User: The target is an ACT domain-containing protein from Bacteroidales: MLLKQLSVFLENKPGRITQVTKALDEIGVNITAFNIADTSEFGILRMIVDNIDTALQALKAQGFSVRTTQVVGLVVPHQPGGMYQALEHVDKAGIEIEYMYAFAYNSKAAVIIKADDTQKLVEVLSGSGYHVLQEGELIQD

The starting antibody Fv, numbered sequentially along each chain, is: VH: QVQLQESGPGLVAPSQSLSITCTVSGFSLSNKPINWVRQPPGKGLEWLGMISALGSTRYNSALKSRLSISKDNSKSQVFLKMNSLHTDDTARYYCARSDFLALEYWGQGTTLTVSS VL: DIVLTQSPASLSASVGETVTITCRASGNIRYNLAWYQQKQGKSPQLLVYSTNALEDGVPSRFSGSGSGTQYSLKINSLQPEDFGSYYCQHHYSPPYTFGGGTKLEIK

Predicted starting complex, target first:
Amino acid sequence: MLLKQLSVFLENKPGRITQVTKALDEIGVNITAFNIADTSEFGILRMIVDNIDTALQALKAQGFSVRTTQVVGLVVPHQPGGMYQALEHVDKAGIEIEYMYAFAYNSKAAVIIKADDTQKLVEVLSGSGYHVLQEGELIQD
Amino acid sequence: QVQLQESGPGLVAPSQSLSITCTVSGFSLSNKPINWVRQPPGKGLEWLGMISALGSTRYNSALKSRLSISKDNSKSQVFLKMNSLHTDDTARYYCARSDFLALEYWGQGTTLTVSS
Amino acid sequence: DIVLTQSPASLSASVGETVTITCRASGNIRYNLAWYQQKQGKSPQLLVYSTNALEDGVPSRFSGSGSGTQYSLKINSLQPEDFGSYYCQHHYSPPYTFGGGTKLEIK
């Protein structure tokens, strides 16, 4: 299935990211992976968290602009050239990757991928035998 | 729950100035940007500018010299001011709240007619 | 400034048909595109943001797609209530300009 990513819209001002992380710490939510995409004026803080519904409600209650986004988690294949081959399948299916970011997962590398057709991305990667992360796999310490 | 309502003078003579107030409820102006958009009769939408949650402003390039956007967070009001009005400024004026820069909530708009 | 060019400017279609409206940007807007519907005499309403994310309450017969400079709004199985004008807007960098609009008439 698709993973849910938490996306927080922030102005590029000192302390805004700290405010978000403080809010999550206060409710006991852990951040497993994150990425910051910004322009000169605004940024989007992207996060994979262990309790997204609680995080979403808490951040909304504090007035943050926050939404969820569906993304794909892919365990980096451990064989030589495996990541290239995975991305080649994606490319041949006509899927455009909007962004991706890596994190450590269970002594392995994994990536979060957002694509123009995220459902088709899951189908292509799973159908080609790659390890597509399930939501429950990410909540382990 | 979220509401935006524009109020303005309705009819103004050329060369004078416009002031339109957007009154909001159901959210705090300190948390969300407000945009201004206009629509001349029978024509399309034109983005005029925005004021961010933290007070930064951006304007339509062609109108920048004549526009000013400000707000009063404590009164839940955003103000659009435009100087040196022309008959071409006749339009319906909207305020809209953005989220992730998309205009999620719109007011009903207020009509400005610029005529002798 | 990024200019958005919508096509067609007007379109007539029957209930049950599928239509596509296109929006071309003068520069890469990296998926930062929204679509709005405006019914006669009403304020615009957000349909799609970030190219392909449906706003809450928007019927699933609406879908957005595209990348780079080329974007589309698709309406499957047109309903009578889909009559109106449609606008694209980019939200990549100020100024956040609109396309010229597409008027959809149901026959």

Model: The structures are models, so every effect on binding is a prediction rather than a measurement.

User: Take valine in place of H:Phe100, with H: and L: marking the antibody's heavy and light chains and target residues left unprefixed. What happens?

Model: This CDR-H3 ring lies against Ser7, Val8, Phe9, Ile44, Ser65, Val66 and Arg67. The mutant scores below the starting design, which remains the parent sequence. Its placement on the target is uncertain, but valine is probably too small to cover so broad a patch.

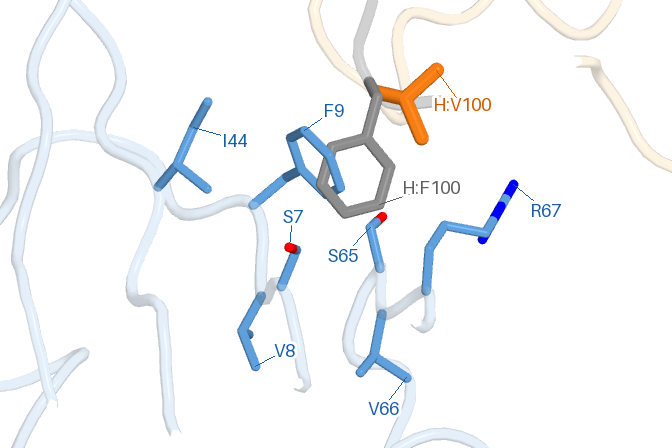
Valine in place of H:Phe100 near Phe9, Ile44 and Arg67, with the old side chain gray, the new one orange and target residues blue. Dashes in these pictures mark polar contacts in a single prediction; the discussion ignores those that don't recur across predictions.

User: What about histidine in place of H:Ala53?

Model: This CDR-H2 alanine hydrogen-bonds to Glu11 through its backbone. With histidine, the antibody is predicted to bind far more weakly, and no reliable arrangement emerges. A bulky ring may not fit where the loop approaches Glu11 so closely.

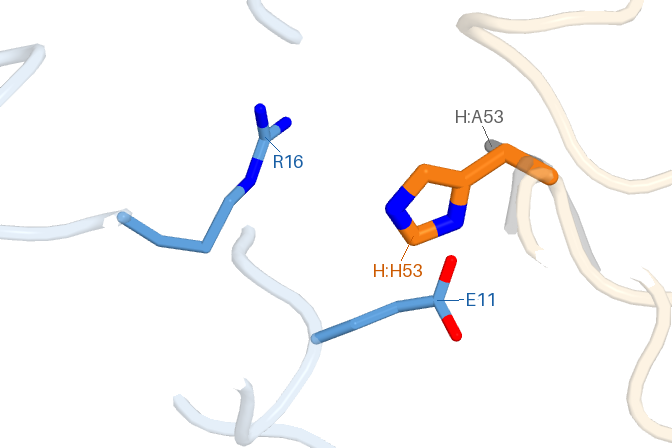
Histidine in place of H:Ala53, overlaid on the parent's pose, with Glu11 and Arg16.

User: And methionine in place of H:Phe100, together with arginine in place of L:Tyr49?

Model: The phenylalanine covers the patch around Phe9, while the framework tyrosine rests against Arg67 and hydrogen-bonds to it. The pair is expected to reduce affinity sharply, and the new contacts cannot be trusted. Losing the flat ring and putting a positive charge beside Arg67 could both hurt, but their effects cannot be separated.

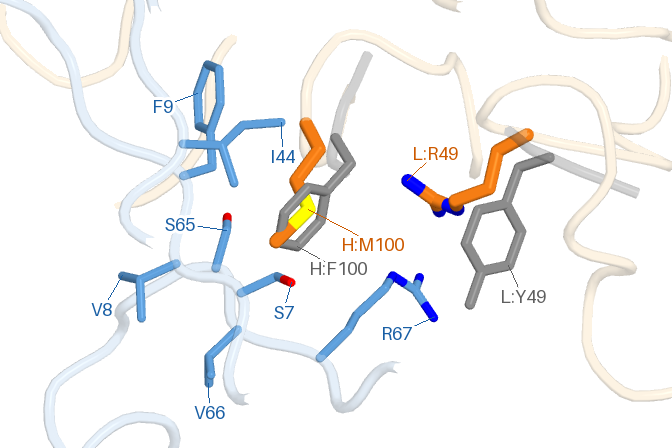
Methionine in place of H:Phe100 and arginine in place of L:Tyr49, with Phe9, Ile44 and Arg67.

User: How does glutamine in place of H:Leu54 do?

Model: The leucine leans on Glu11 and Lys13, and its backbone hydrogen-bonds to Glu11. This mutant scores far below the parent sequence and has no dependable binding geometry. A nonpolar side chain may sit better along the carbon stems of those charged residues.

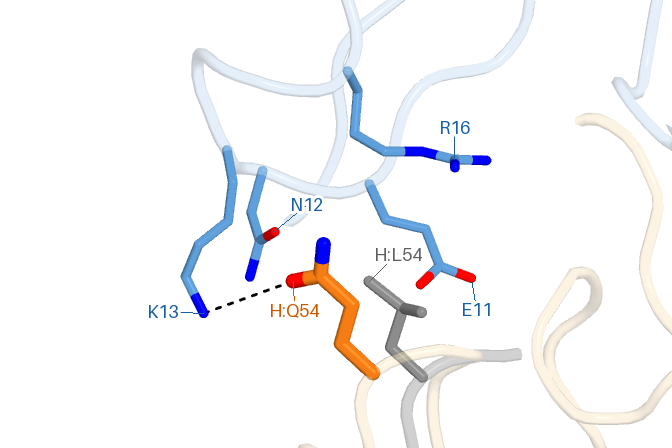
Glutamine in place of H:Leu54, with Glu11, Asn12, Lys13 and Arg16.

User: Suppose we put threonine in place of H:Phe100 and lysine in place of L:Tyr49?

Model: These again replace the ring over Phe9 and Ile44 and the tyrosine that holds Arg67. The modelled interface deteriorates severely, leaving the antibody's position unresolved. Threonine offers little nonpolar surface and lysine may repel Arg67, though neither can be blamed alone.

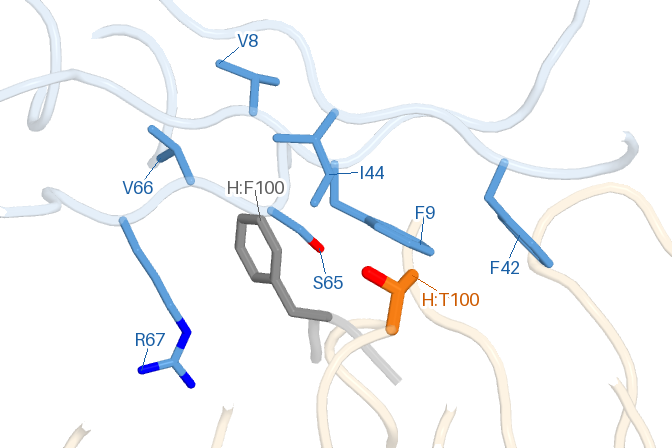
Threonine in place of H:Phe100, overlaid on the parent's pose, with Phe9, Phe42, Ile44 and Arg67.

User: What does glycine in place of H:Phe100 do?

Model: It removes the whole side chain that spans the target's strands from Ser7 to Arg67. Predicted binding is much worse, with no convincing model of the complex. Glycine probably leaves the patch uncovered and may also loosen the loop.

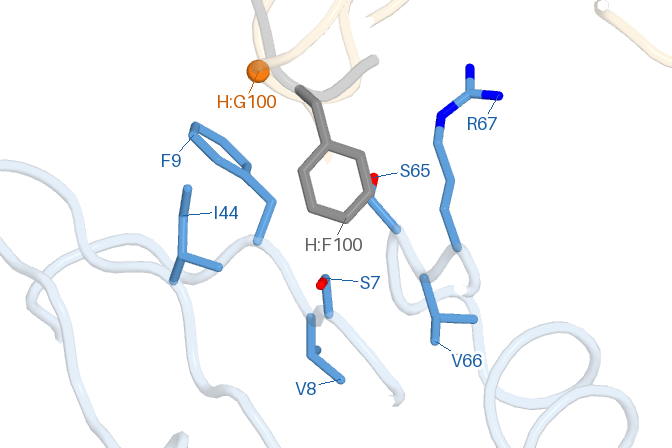
Glycine in place of H:Phe100, with Val8, Phe9, Ile44 and Val66.

User: What about serine in place of L:Pro94?

Model: This CDR-L3 proline only grazes Glu41. The mutant is predicted to bind better and becomes the parent sequence. The contacts do not explain why: serine makes no consistent contact, and Arg67 loses its hydrogen bond with L:Tyr49 and its salt bridge with L:Glu55.

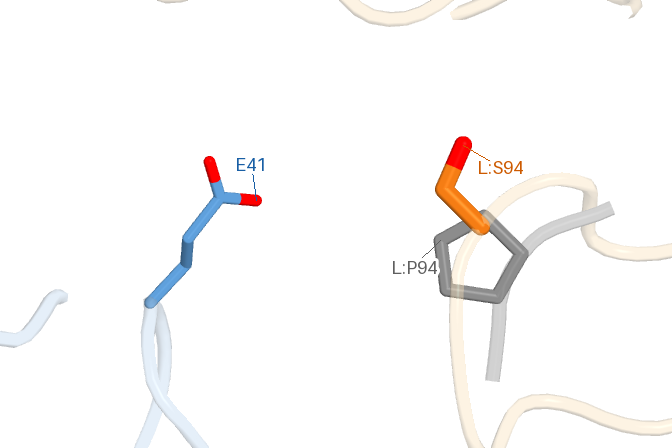
Serine in place of L:Pro94, with Glu41.

User: On that background, what about isoleucine in place of H:Ser56?

Model: The serine, in CDR-H2, just brushes Glu11 and Lys13. The substitution is expected to reduce affinity greatly, and the models give no trustworthy placement. A branched, nonpolar group may disturb the loop beside these charged residues.

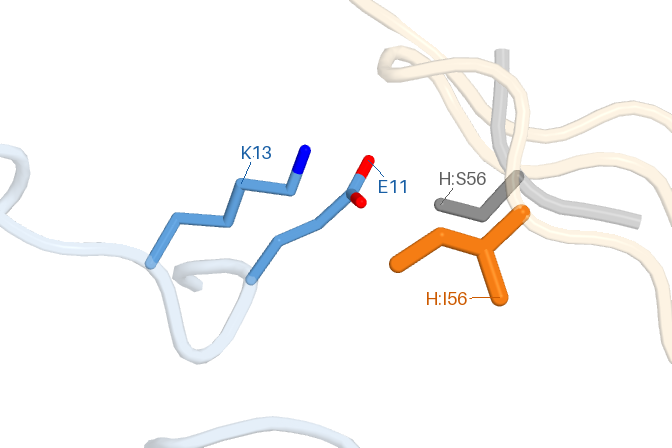
Isoleucine in place of H:Ser56, with Glu11 and Lys13.

User: And proline in place of H:Asp99?

Model: This CDR-H3 aspartate hydrogen-bonds to Ser65 and forms a salt bridge with Arg67. The proline mutant scores below the parent sequence. It merely rests against Ser65, and although L:Tyr49 and L:Glu55 regain their bonds to Arg67, that apparently does not offset losing the aspartate's polar contacts or constraining the loop.

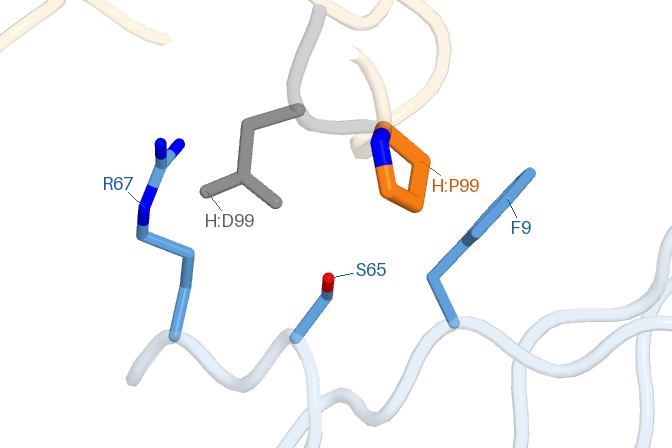
Proline in place of H:Asp99, with Phe9, Ser65 and Arg67.

User: How about histidine in place of H:Asn31, with lysine in place of H:Phe100?

Model: The CDR-H1 asparagine sits against Gly63, and the phenylalanine still covers the Phe9 patch. Together the substitutions are predicted to weaken binding greatly, and the complex is too uncertain to read contacts from. Lysine would bring positive charge onto a partly nonpolar surface beside Arg67, a plausible cause, but the histidine's share is unknown.

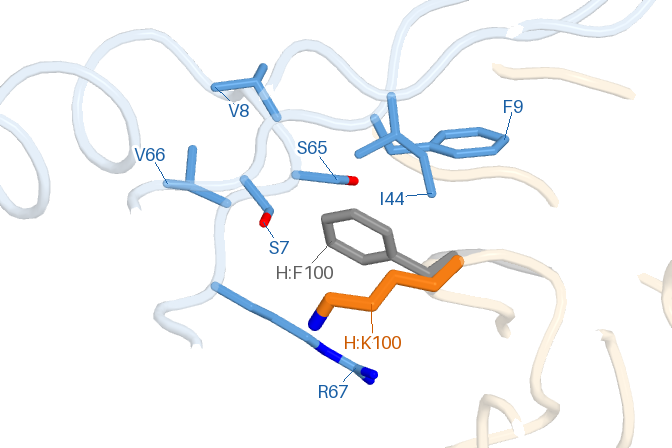
Lysine in place of H:Phe100, overlaid on the parent's pose, with Phe9, Ile44 and Arg67.

User: What happens with phenylalanine in place of H:Ser56?

Model: This is the serine at the fringe of Glu11 and Lys13. The mutant is predicted to bind more weakly, and its ring only skims Glu11. The smaller isoleucine fares worse still, so size alone is not the explanation; this position may simply prefer a polar residue.

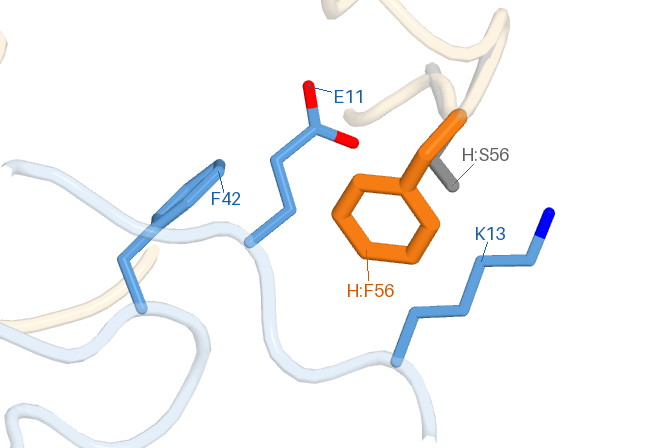
Phenylalanine in place of H:Ser56, with Glu11, Lys13 and Phe42.

User: And glutamate in place of H:Leu54?

Model: Leucine contacts Glu11 and Lys13 and makes a backbone hydrogen bond to Glu11. With glutamate, the modelled interface deteriorates. The new residue keeps those contacts and adds a salt bridge to Arg16, but brings negative charge close to Glu11. Since neutral glutamine does even worse, losing leucine's nonpolar character is a likelier common cause than repulsion.

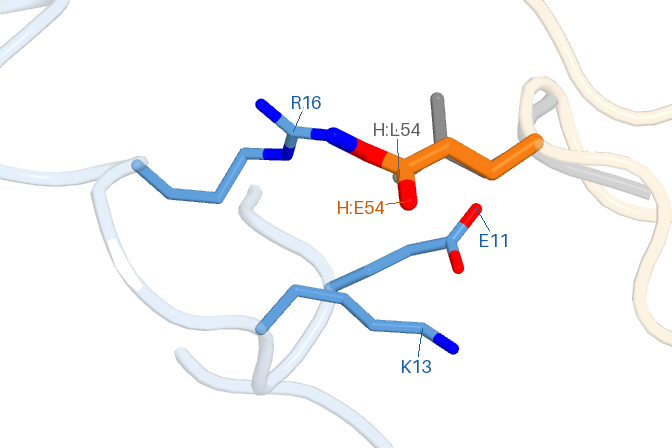
Glutamate in place of H:Leu54, with Glu11, Lys13 and Arg16.

User: What about glutamine in place of H:Asp99, plus aspartate in place of L:Tyr49?

Model: H:Asp99 bonds to Ser65 and Arg67, while L:Tyr49 now simply lies against Arg67. The mutant scores level with the parent sequence, so neither substitution is kept. Glutamine touches Ser65 and hydrogen-bonds to the Val66 backbone, and the new aspartate takes over the salt bridge to Arg67. Moving the negative charge between chains may be an even trade.

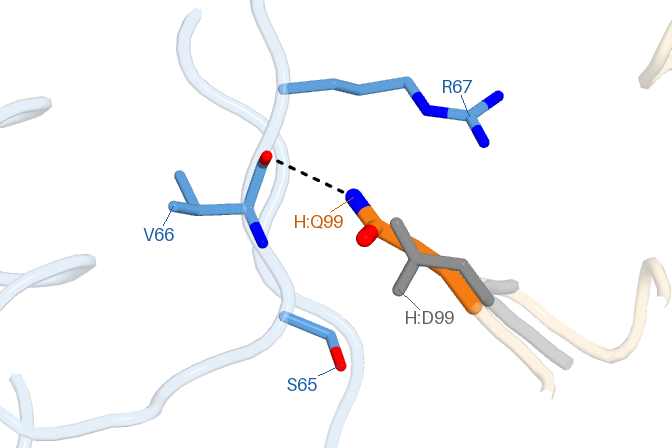
Glutamine in place of H:Asp99, with Ser65, Val66 and Arg67.

User: What if we use leucine in place of H:Ser52 and threonine in place of H:Ala53?

Model: In the current parent sequence, the serine hydrogen-bonds to Glu11, which the alanine scarcely reaches. The pair is expected to enhance affinity, and both are carried forward. Leucine nestles against Glu11 and Phe42, while the compact threonine hydrogen-bonds to Glu11 through both backbone and side chain.

Elsewhere, L:Tyr92 and L:Ser94 gain hydrogen bonds involving backbone atoms, to Ser40 and Glu41 respectively. H:Lys32 loses its bond to Ser65, H:Met50 its contact with Phe42, and H:Leu54 its packing against Glu11. The gain may come from covering Phe42 while keeping Glu11 bonded, but neither substitution can be credited alone.

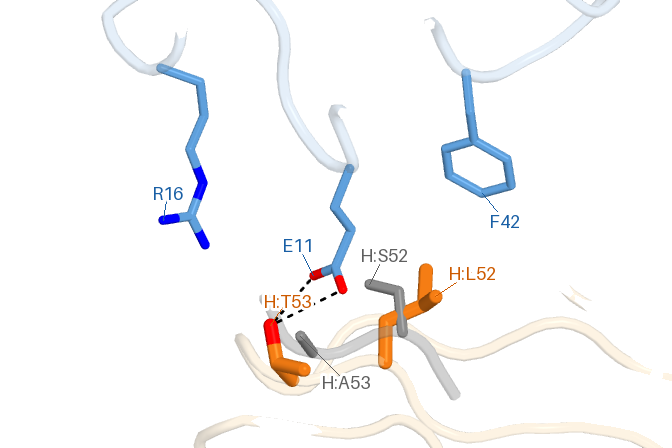
Leucine in place of H:Ser52 and threonine in place of H:Ala53, with Glu11, Arg16 and Phe42.

User: How does alanine in place of L:His91 fare?

Model: This CDR-L3 histidine has no consistent contact with the target. Predicted binding is essentially unchanged, and the parent sequence stays. Alanine lightly touches Thr39, L:Tyr92 gains a backbone-to-backbone hydrogen bond with Ser40, and H:Leu54 loses its backbone bond to Glu11. These shifts may cancel out.

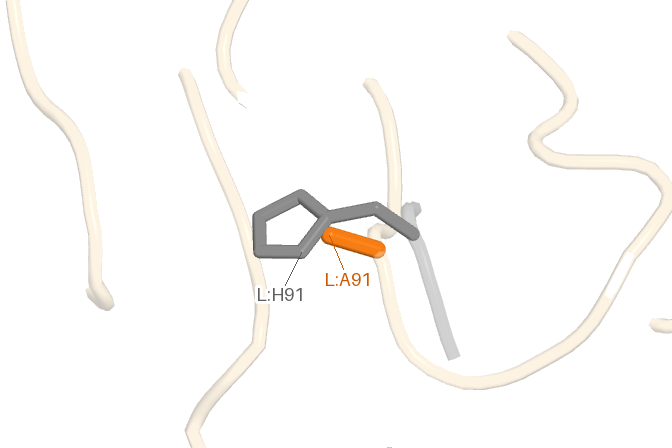
Alanine in place of L:His91, with no target residue close enough to draw.

User: And isoleucine in place of H:Ser98?

Model: This CDR-H3 serine makes no lasting contact with the target. The modelled interface improves, and the mutant becomes the parent sequence. Isoleucine reaches Phe42, as H:Pro33 now does too, and H:Lys32 hydrogen-bonds to Ser65 and the Gly63 backbone. Enclosing the Phe42 ring in nonpolar groups probably outweighs the losses: H:Asn31's contact with Gly63, and the backbone bonds from H:Leu54 to Glu11 and H:Asp99 to Arg67.

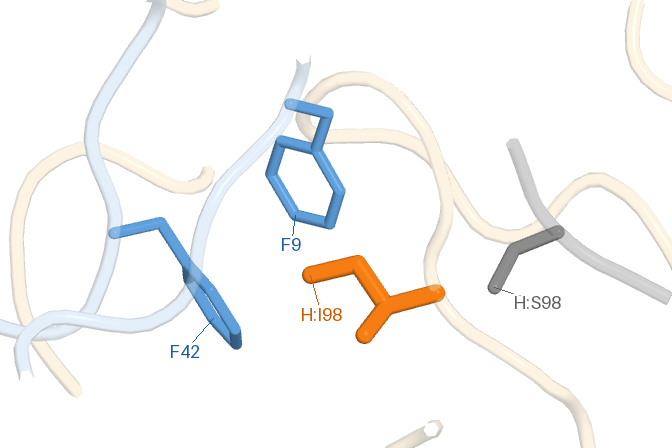
Isoleucine in place of H:Ser98, with Phe9 and Phe42.

User: What about alanine in place of both H:Pro33 and L:His91?

Model: The CDR-H1 proline lies against Phe42, and the histidine now grazes Thr39. This mutant is predicted to bind more tightly, so both substitutions are kept. Each alanine retains its predecessor's contact, while H:Leu101 loses touch with Ile44 and L:Tyr92 loses its backbone-to-backbone bond with Ser40, so the contacts offer no clear reason. L:Ala91 alone is neutral on an earlier background, which points to H:Ala33 without proving it.

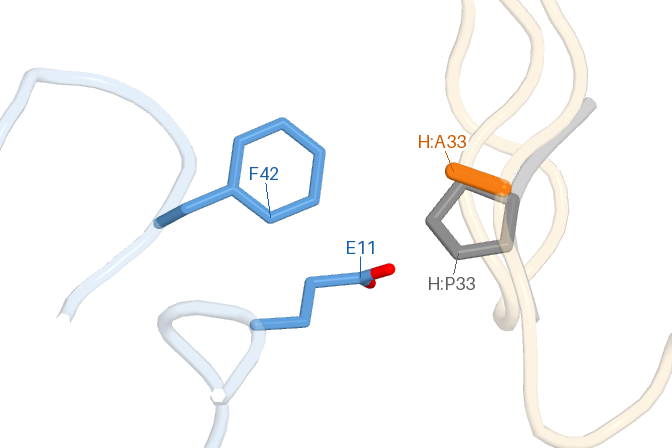
Alanine in place of H:Pro33, with Glu11 and Phe42.

User: Which design comes out best overall?

Model: This last mutant, which carries H:Ala33, H:Leu52, H:Thr53, H:Ile98, L:Ala91 and L:Ser94. It is predicted to bind far better than the starting design, and its interface is modelled with confidence.

Its sequence is: VH: QVQLQESGPGLVAPSQSLSITCTVSGFSLSNKAINWVRQPPGKGLEWLGMILTLGSTRYNSALKSRLSISKDNSKSQVFLKMNSLHTDDTARYYCARIDFLALEYWGQGTTLTVSS VL: DIVLTQSPASLSASVGETVTITCRASGNIRYNLAWYQQKQGKSPQLLVYSTNALEDGVPSRFSGSGSGTQYSLKINSLQPEDFGSYYCQHAYSSPYTFGGGTKLEIK

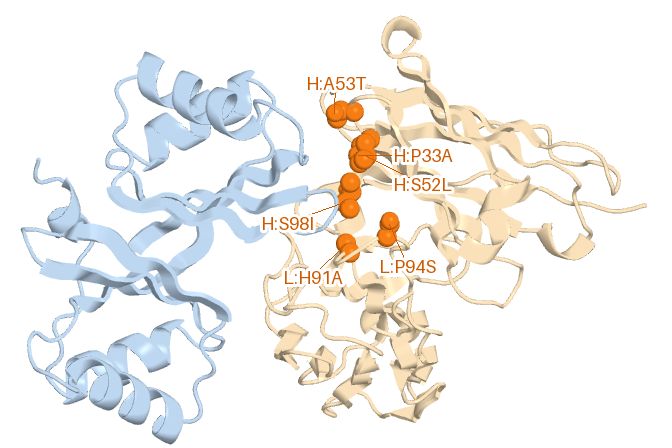
The whole final complex, with the target pale blue, the antibody pale orange and side chains that differ from the start as orange spheres.

User: So what does this target want from a binder?

Model: The predictions favor an aromatic ring over the strands bearing Phe9, Ile44 and Val66, since every mutant lacking H:Phe100 scores lower. They also favor nonpolar side chains around Phe42, supplied by H:Ala33, H:Met50, H:Leu52, H:Ile98, H:Leu101 and L:Tyr96.

Around that core, the models favor matched polar partners. H:Thr53 hydrogen-bonds to Glu11 and Lys13, with H:Leu54 lying along the lysine. H:Lys32 and H:Asp99 hold Ser65, while H:Glu104, L:Glu55 and L:Tyr49 surround Arg67. Glu41 pairs with H:Arg58, L:Ser94 and L:Tyr96, and L:Tyr31, L:Asn52 and L:Ser67 bond to the acidic edge at Glu96 and Glu98.

The predictions disfavor histidine at H:53, glutamine or glutamate at H:54, large nonpolar residues at H:56 and proline at H:99. Positive charge near Arg67 also looks unfavorable, though it appears only in mutants that lose H:Phe100 as well.